# Mutating a minibinder against a Spo0A C-terminal domain-containing protein

The target is the sporulation initiation factor Spo0A C-terminal domain-containing protein from a Clostridiales bacterium.

Target sequence: MHMRNSYATAVSLGGNTSKCGYSYLASSGEIIVGLGYFPRNELNEKVYKPVAAIYRTKPHLVAREIARAVEEIWEHGDRERLRDVLGHKIIDKPTPAEVMQALANYIAEGERVIM

Starting binder: MSIFSPETYRKMAEKAEKLIEEARSNGTSLEDVIKEVRKALSEAEEKIKSGENTEEAILEYRMLLYQLIILMLLIN

The predicted pose of the binder on its target:
């Protein structure tokens, strides 16, 4: 029903949302929705490079800052909100890939499943 | 991007091409156009972060993000 915004969703996960990894995480979700599939073995080419171009930075820094944002969400964020976005019970800290894929599925709800 | 209709994507691409043409005719560098769109995106992000989570603010963020993606595709 409601349009889901990737940046609003990312910051709703809590923690220190001033970290640039939140912006990178949000844009990664939008890019993955646009691809229509999760590029598991192509993350650098299909996600990190485009995000790096958007924010005028390097792909390896994008990957690092996304990982730091996921760590921040886990340590200081809203675990219940994270569960909502992931769509399942949380047993262990999710990987950056799992969070990016879940974010993409969350914002694409009602259209397609990102596999 | 399946969130927008094909017509909406076409309009975004048309706007991006227009920005490039206007920059060329005005002598403005394409880098400066991209820099201005990046600045607008950053401002839209700050609005959302500060609690201005209106539908208008959220839509603006999405439109600017897609604008940048399309601009980057067009210059490649």
């Amino acid at each position: 029903m409601h349009m889901r915004n990737s940046y609003a969703t990312a910051v709703s996960l809590g923690g220190n949302t001033s970290k640039c990894g939140y912006s990178y995480l949000a844009s990664s979700g939008e890019i993955i929705v646009g691809l229509g599939y999760f590029p598991r073995n192509e993350l650098n080419e299909k996600v990190y490079k485009p995000v790096a171009a958007i924010y005028r930075t390097k792909p390896h820094l994008v990957a690092r800052e996304i990982a730091r944002a996921v760590e921040e969400i886990w340590e200081h964020g809203d675990r219940e909100r994270l569960r909502d976005v992931l769509g399942h019970k949380i047993i262990d800290k999710p990987t950056p890939a799992e969070v990016m894929q879940a974010l993409a599925n969350y914002i694409a709800e009602g259209e397609r499943v990102i596999m | 991007m399946s969130i927008f209709s094909p017509e909406t994507y076409r309009k975004m691409a048309e706007k991006a091409e227009k920005l490039i043409e206007e920059a060329r005719s005005n002598g403005t560098s394409l880098e400066d156009v991209i820099k201005e769109v990046r600045k607008a995106l950053s401002e839209a992000e700050e609005k959302i972060k500060s609690g201005e989570n209106t539908e208008e603010a959220i839509l603006e963020y999405r439109m600017l993000l897609y604008q940048l993606i399309i601009l980057m595709l067009l210059i490649n």

Every structure and mutation effect described here is a computed prediction, not a measurement.

## The binder's second helix and beyond

What happens with glutamate in place of the binder's Leu41 and glutamine in place of Lys49? The predicted loss is large, with no reliable pose, so the starting design remains the template for further mutations. Leu41 rests against the target's Tyr55, whereas Lys49 only grazes the target. Putting charge into a hydrophobic contact may be the trouble, though this round cannot separate the mutations.

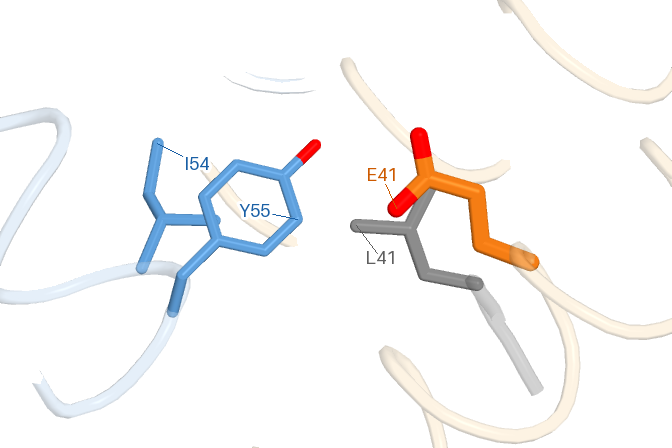
Glutamate in place of Leu41, laid onto the template's pose near the target's Ile54 and Tyr55, with the old side chain gray, the new one orange and target residues blue. These views use one predicted model apiece and draw its polar contacts as dashes; the text follows the consensus of the predictions, so the two can differ.

How about leucine in place of Glu45, with histidine in place of Lys49? This pair is expected to hurt badly and yields no trustworthy pose. The binder's Glu45 hydrogen-bonds to the target's Ser23 and Tyr55, which a leucine side chain cannot do. That is a plausible cause, but histidine may contribute.

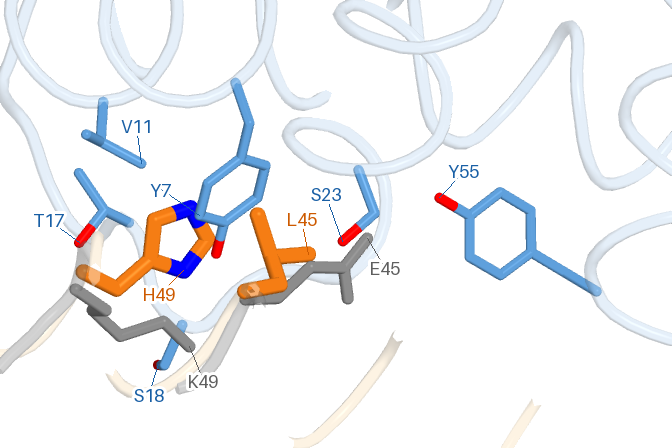
Leucine in place of Glu45 and histidine in place of Lys49, laid onto the template's pose near the target's Tyr7, Ser23 and Tyr55.

And tryptophan in place of Ser2, with isoleucine in place of Tyr61? The calculation strongly disfavors them and finds no dependable pose. The binder's Ser2, in the opening loop, hardly reaches the target, while Tyr61, on the third helix, lies against the target's Asn5 and Tyr7. Either the added bulk or the missing flat ring could be responsible.

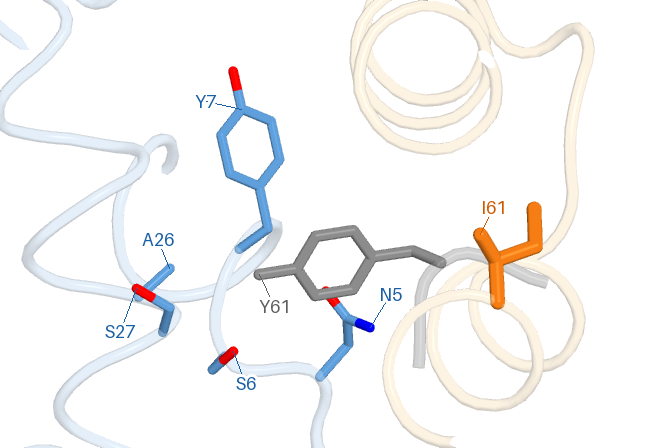
Isoleucine in place of Tyr61, laid onto the template's pose near the target's Asn5, Tyr7 and Ser27.

## Around the target's Ile54

What does tyrosine in place of Ile69 do? It brings a large predicted gain and becomes part of the template. From the binder's third helix, isoleucine touches the target's Ile54; tyrosine instead reaches Ile31 and Pro50, and the binder's Met72 picks up Ile54. The larger ring seems to cover this hydrophobic surface better, outweighing lost hydrogen bonds to the target's Arg4 and Asn5.

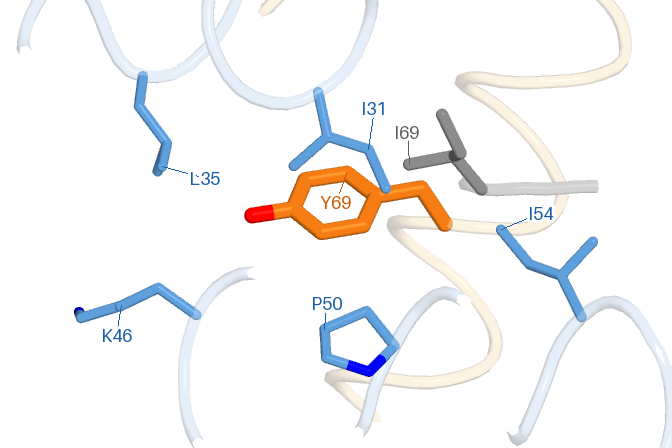
Tyrosine in place of Ile69, with the target's Ile31, Pro50 and Ile54.

What about phenylalanine in place of Leu41? The predicted effect is positive, and the mutation is carried forward. In the current template, leucine only brushes the target's Ile54 and Tyr55, whereas phenylalanine settles against both. A larger nonpolar group probably fills the gap, which also fits the loss in the round that put glutamate here.

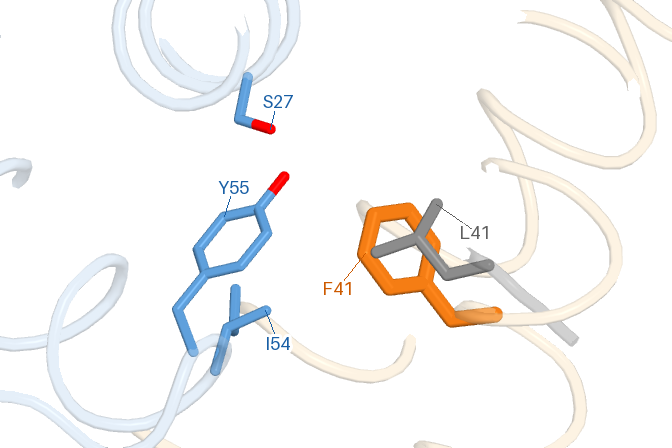
Phenylalanine in place of Leu41, with the target's Ile54 and Tyr55.

How does isoleucine in place of Leu68 fare? It is predicted to diminish binding and is set aside. Either side chain reaches the target's Ile54 from the binder's third helix, so that contact explains little. Isoleucine branches closer to the backbone and may sit less comfortably in the helix.

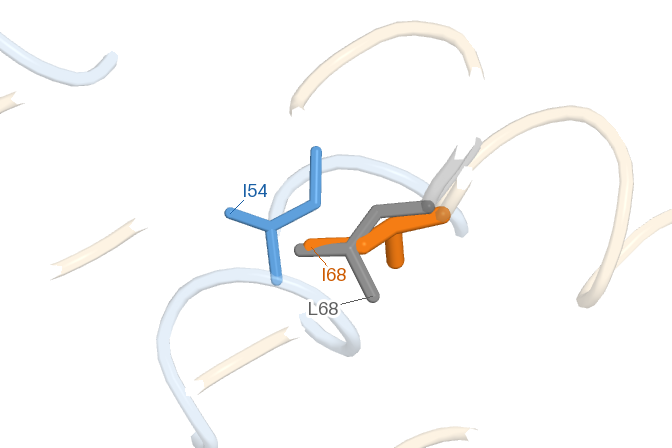
Isoleucine in place of Leu68, beside the target's Ile54.

## Near the target's N-terminal end and Glu30

What follows from lysine in place of Glu52? A predicted loss, leaving the template as it is. This binder loop position scarcely meets the target's Asn5 with either charge, and the local contacts offer no explanation.

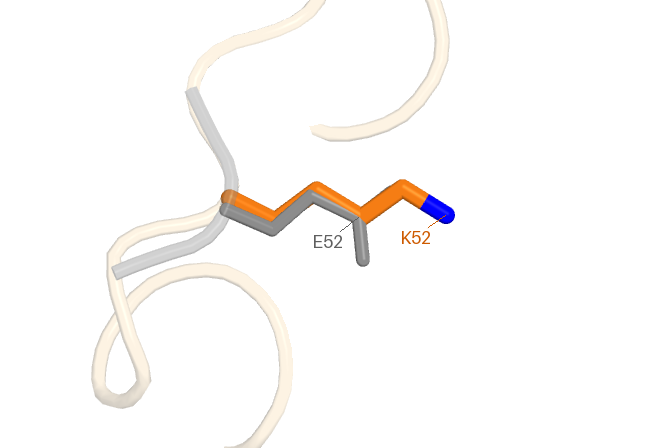
Lysine in place of Glu52, with no target residue close enough to draw.

Now, valine in place of Ile48 and arginine in place of Leu59? Together they are expected to help, and both enter the template. Valine, on the binder's second helix, keeps the target's Tyr7 but gives up Asn5. Arginine, on the third, lies against the target's Met3 as leucine did, presumably using its hydrocarbon stem. The binder's opening loop also shifts, with Ser2 gaining a backbone hydrogen bond to the target's Glu111. Neither mutation can claim the credit alone.

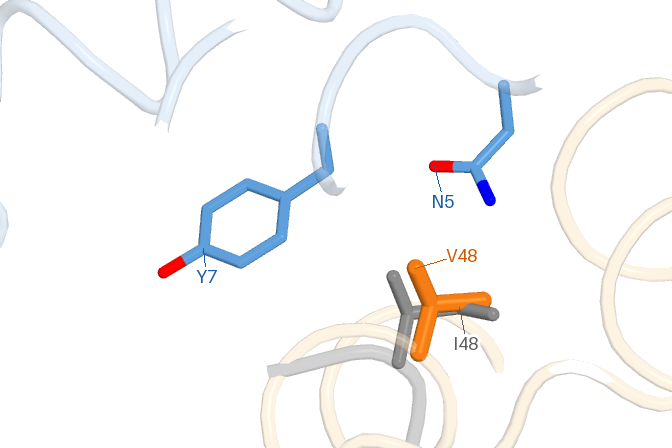
Valine in place of Ile48, with the target's Asn5 and Tyr7.

What if phenylalanine goes in place of Arg59? The predicted effect is strongly negative, with no credible pose, so arginine stays. Both leucine and arginine fit against the target's Met3, suggesting that this spot accepts a flexible chain more readily than a rigid ring.

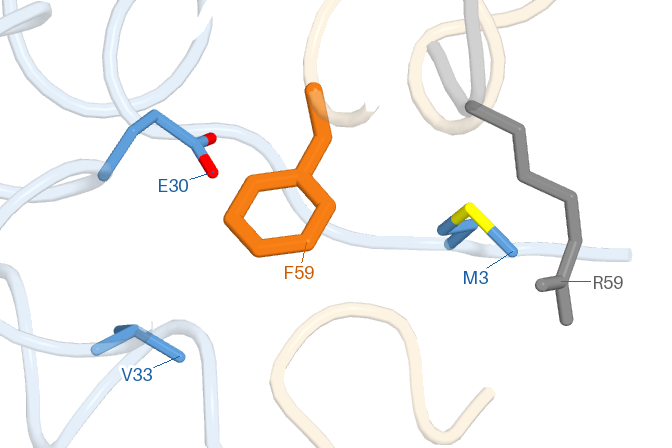
Phenylalanine in place of Arg59, laid onto the template's pose near the target's Met3, Glu30 and Val33.

What comes of valine in place of Arg62 and methionine in place of Tyr66? The calculation disfavors this third-helix pair, and it is dropped. The binder's Arg62 forms a salt bridge with the target's Glu30 and hydrogen-bonds to the backbone of its Arg4; valine keeps only a nonpolar contact with Glu30. Methionine touches the target's Ile31, whereas tyrosine covered Gly34. Either change could matter.

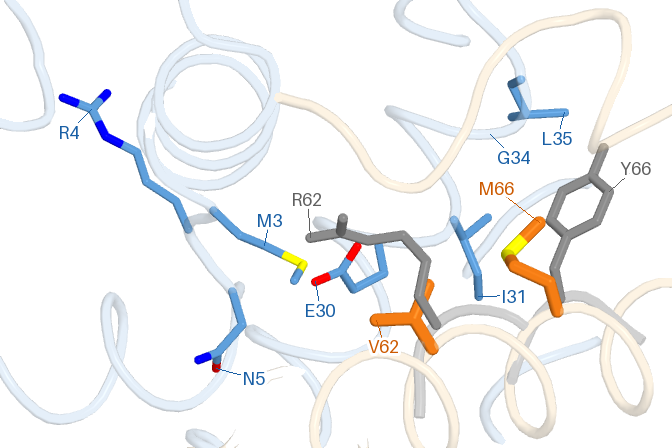
Valine in place of Arg62 and methionine in place of Tyr66, with the target's Arg4, Glu30, Ile31 and Gly34.

## The binder's opening loop and first helix

Where does tyrosine in place of Ser2 lead? To a predicted loss, so serine remains. Tyrosine keeps the backbone hydrogen bond to the target's Glu111 and adds contact with the target's Met1, but loses serine's side-chain bond to Glu111. A small polar residue seems to suit this position, consistent with the earlier round involving tryptophan.

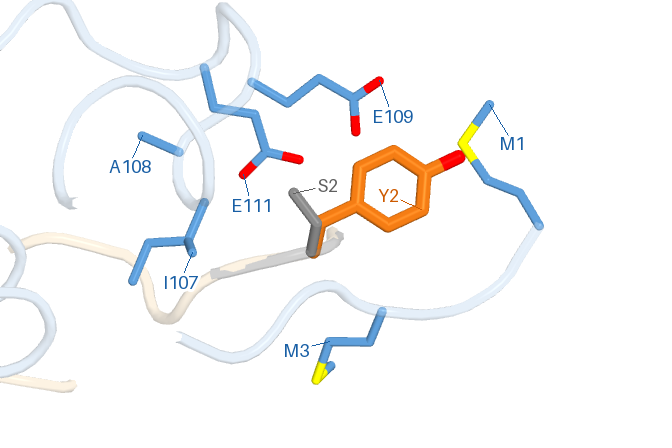
Tyrosine in place of Ser2, with the target's Met1 and Glu111.

And asparagine in place of the binder's Met1, with lysine in place of Tyr9? They are expected to hurt and are not kept. The binder's first residue makes little contact either way. Tyr9, however, lies on the target's Val33 and Gly34. Lysine trades this for a hydrogen bond to the Gly34 backbone and brings positive charge near the target's Arg112. Repulsion is a reasonable suspect, though this pair does not isolate it.

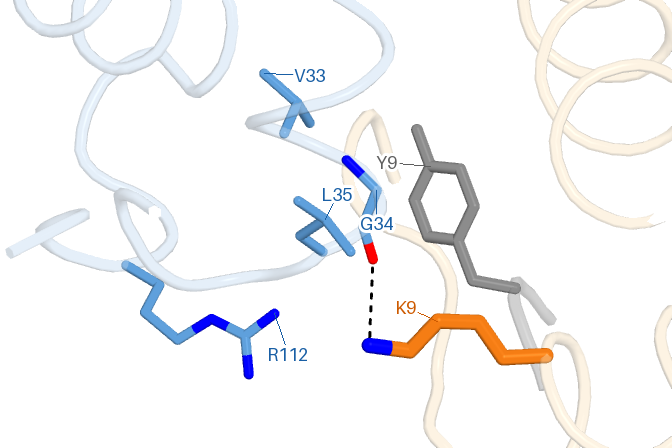
Lysine in place of Tyr9, with the target's Val33, Gly34 and Arg112.

## Across the binder's helices

What is the effect of leucine in place of Tyr66? It is predicted to diminish binding sharply, so tyrosine stays. The binder's ring lies on the target's Gly34, while leucine only skims Glu30, Ile31 and Gly34. Glycine has no side chain and leaves a flat patch, which a ring probably covers better than leucine or the methionine tried earlier.

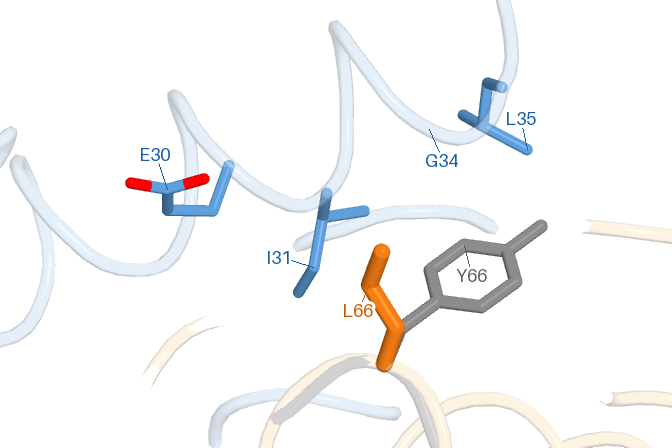
Leucine in place of Tyr66, with the target's Glu30, Ile31 and Gly34.

How about arginine in place of Lys49? The predicted effect is negative, and the template keeps lysine. By now the binder's Lys49 rests on the target's Tyr7 and hydrogen-bonds to Ser23. Arginine retains the former contact but loses the bond, suggesting that the shape of the charged tip matters.

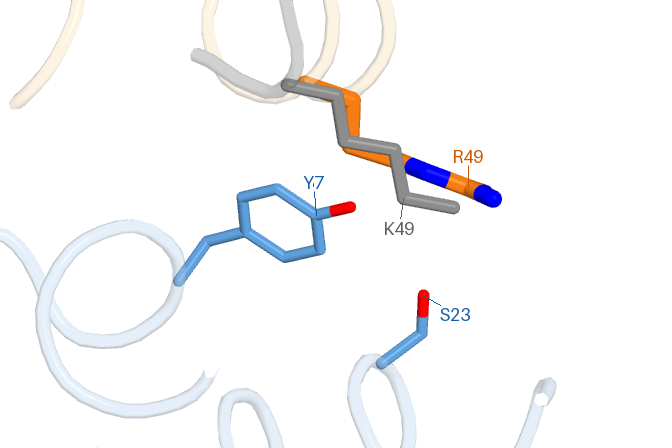
Arginine in place of Lys49, with the target's Tyr7 and Ser23.

What does valine in place of Ile58 change? The calculation sees essentially no difference, and isoleucine is retained. Both reach the target's Met3 and Asn5 from the binder's third helix, so isoleucine's extra carbon appears dispensable.

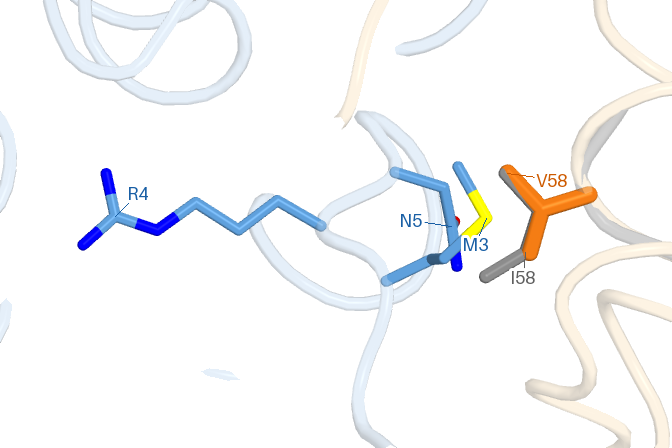
Valine in place of Ile58, with the target's Met3 and Asn5.

And isoleucine in place of Met72? The predicted effect is about neutral, so the template stands. Isoleucine keeps methionine's contacts with the target's Pro50 and Ala53 and adds Ile54, but the binder's neighboring Leu73 loses Pro50. These changes may cancel.

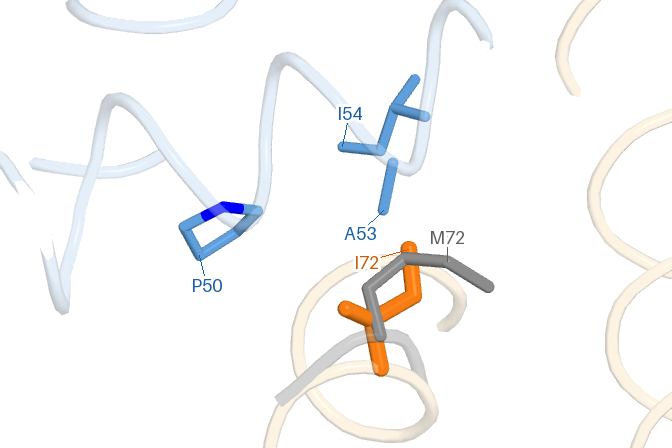
Isoleucine in place of Met72, with the target's Pro50, Ala53 and Ile54.

What happens with tryptophan in place of Arg62? It is strongly disfavored by the calculation, and arginine stays. Tryptophan still touches the target's Glu30 but forms neither the salt bridge nor the bond to the target's Arg4 backbone, and the binder's Ile3 loses contacts too. Since valine lacked the same bonds, arginine's polar tip looks more valuable than bulk.

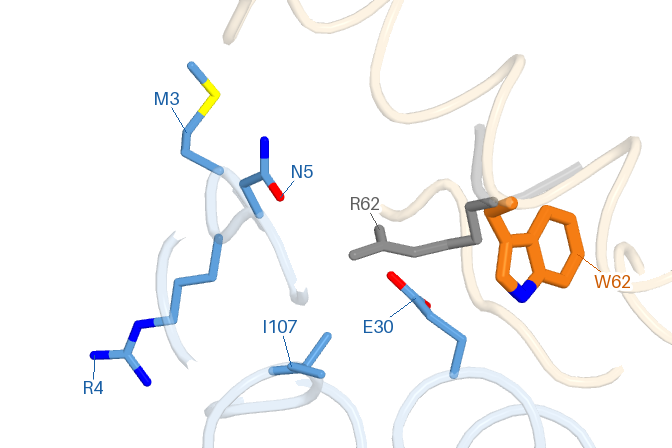
Tryptophan in place of Arg62, with the target's Arg4 and Glu30.

How does arginine in place of Tyr9 fare? The predicted loss is large, and tyrosine remains. Like lysine, arginine bonds to the backbone of the target's Gly34, abandons the ring's packing on Val33 and Gly34, and approaches the target's Arg112. Lost packing and charge repulsion probably outweigh the new bond.

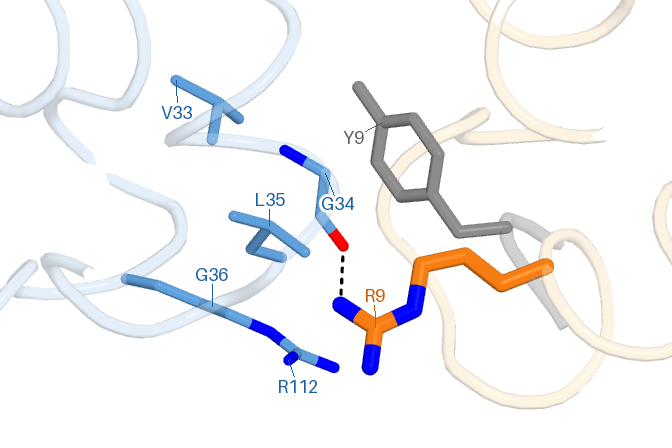
Arginine in place of Tyr9, with the target's Val33, Gly34 and Arg112.

## The complex as a whole

The best design carries phenylalanine in place of Leu41, valine in place of Ile48, arginine in place of Leu59 and tyrosine in place of Ile69. The calculation strongly favors it over the start and models its interface with confidence.

Final binder: MSIFSPETYRKMAEKAEKLIEEARSNGTSLEDVIKEVRKAFSEAEEKVKSGENTEEAIREYRMLLYQLYILMLLIN

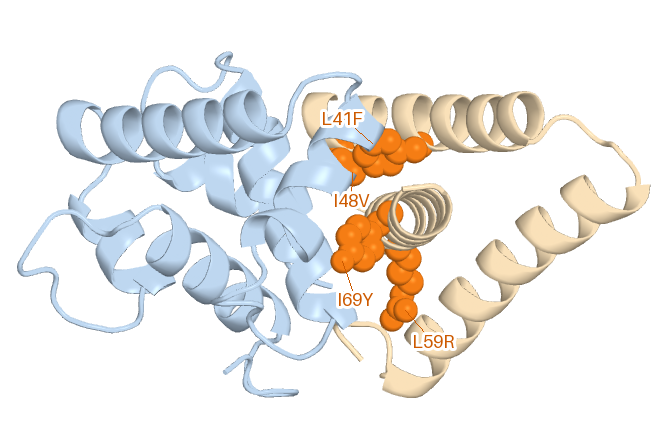
The final complex, with the target pale blue, the binder pale orange and side chains that differ from the start as orange spheres.

So what does this target want? The predictions favor aromatic rings on its hydrophobic helical surfaces: the binder's Tyr69 against Ile31 and Pro50, Phe41 against Ile54 and Tyr55, and Tyr9 and Tyr66 around Gly34. They also favor well-placed polar groups: the binder's Arg62 for the target's Glu30 and Arg4 backbone, Lys49 for Ser23, Ser2 for Glu111 and, less certainly, Glu45 for Tyr55. Binder positions 58 and 72 tolerate the modest hydrophobic swaps tried, while 68 prefers leucine to isoleucine.

The predictions argue against bulky rings at binder positions 2, 59 and 62, against giving up the ring at 66, and against positive charge at position 9, beside the target's Arg112.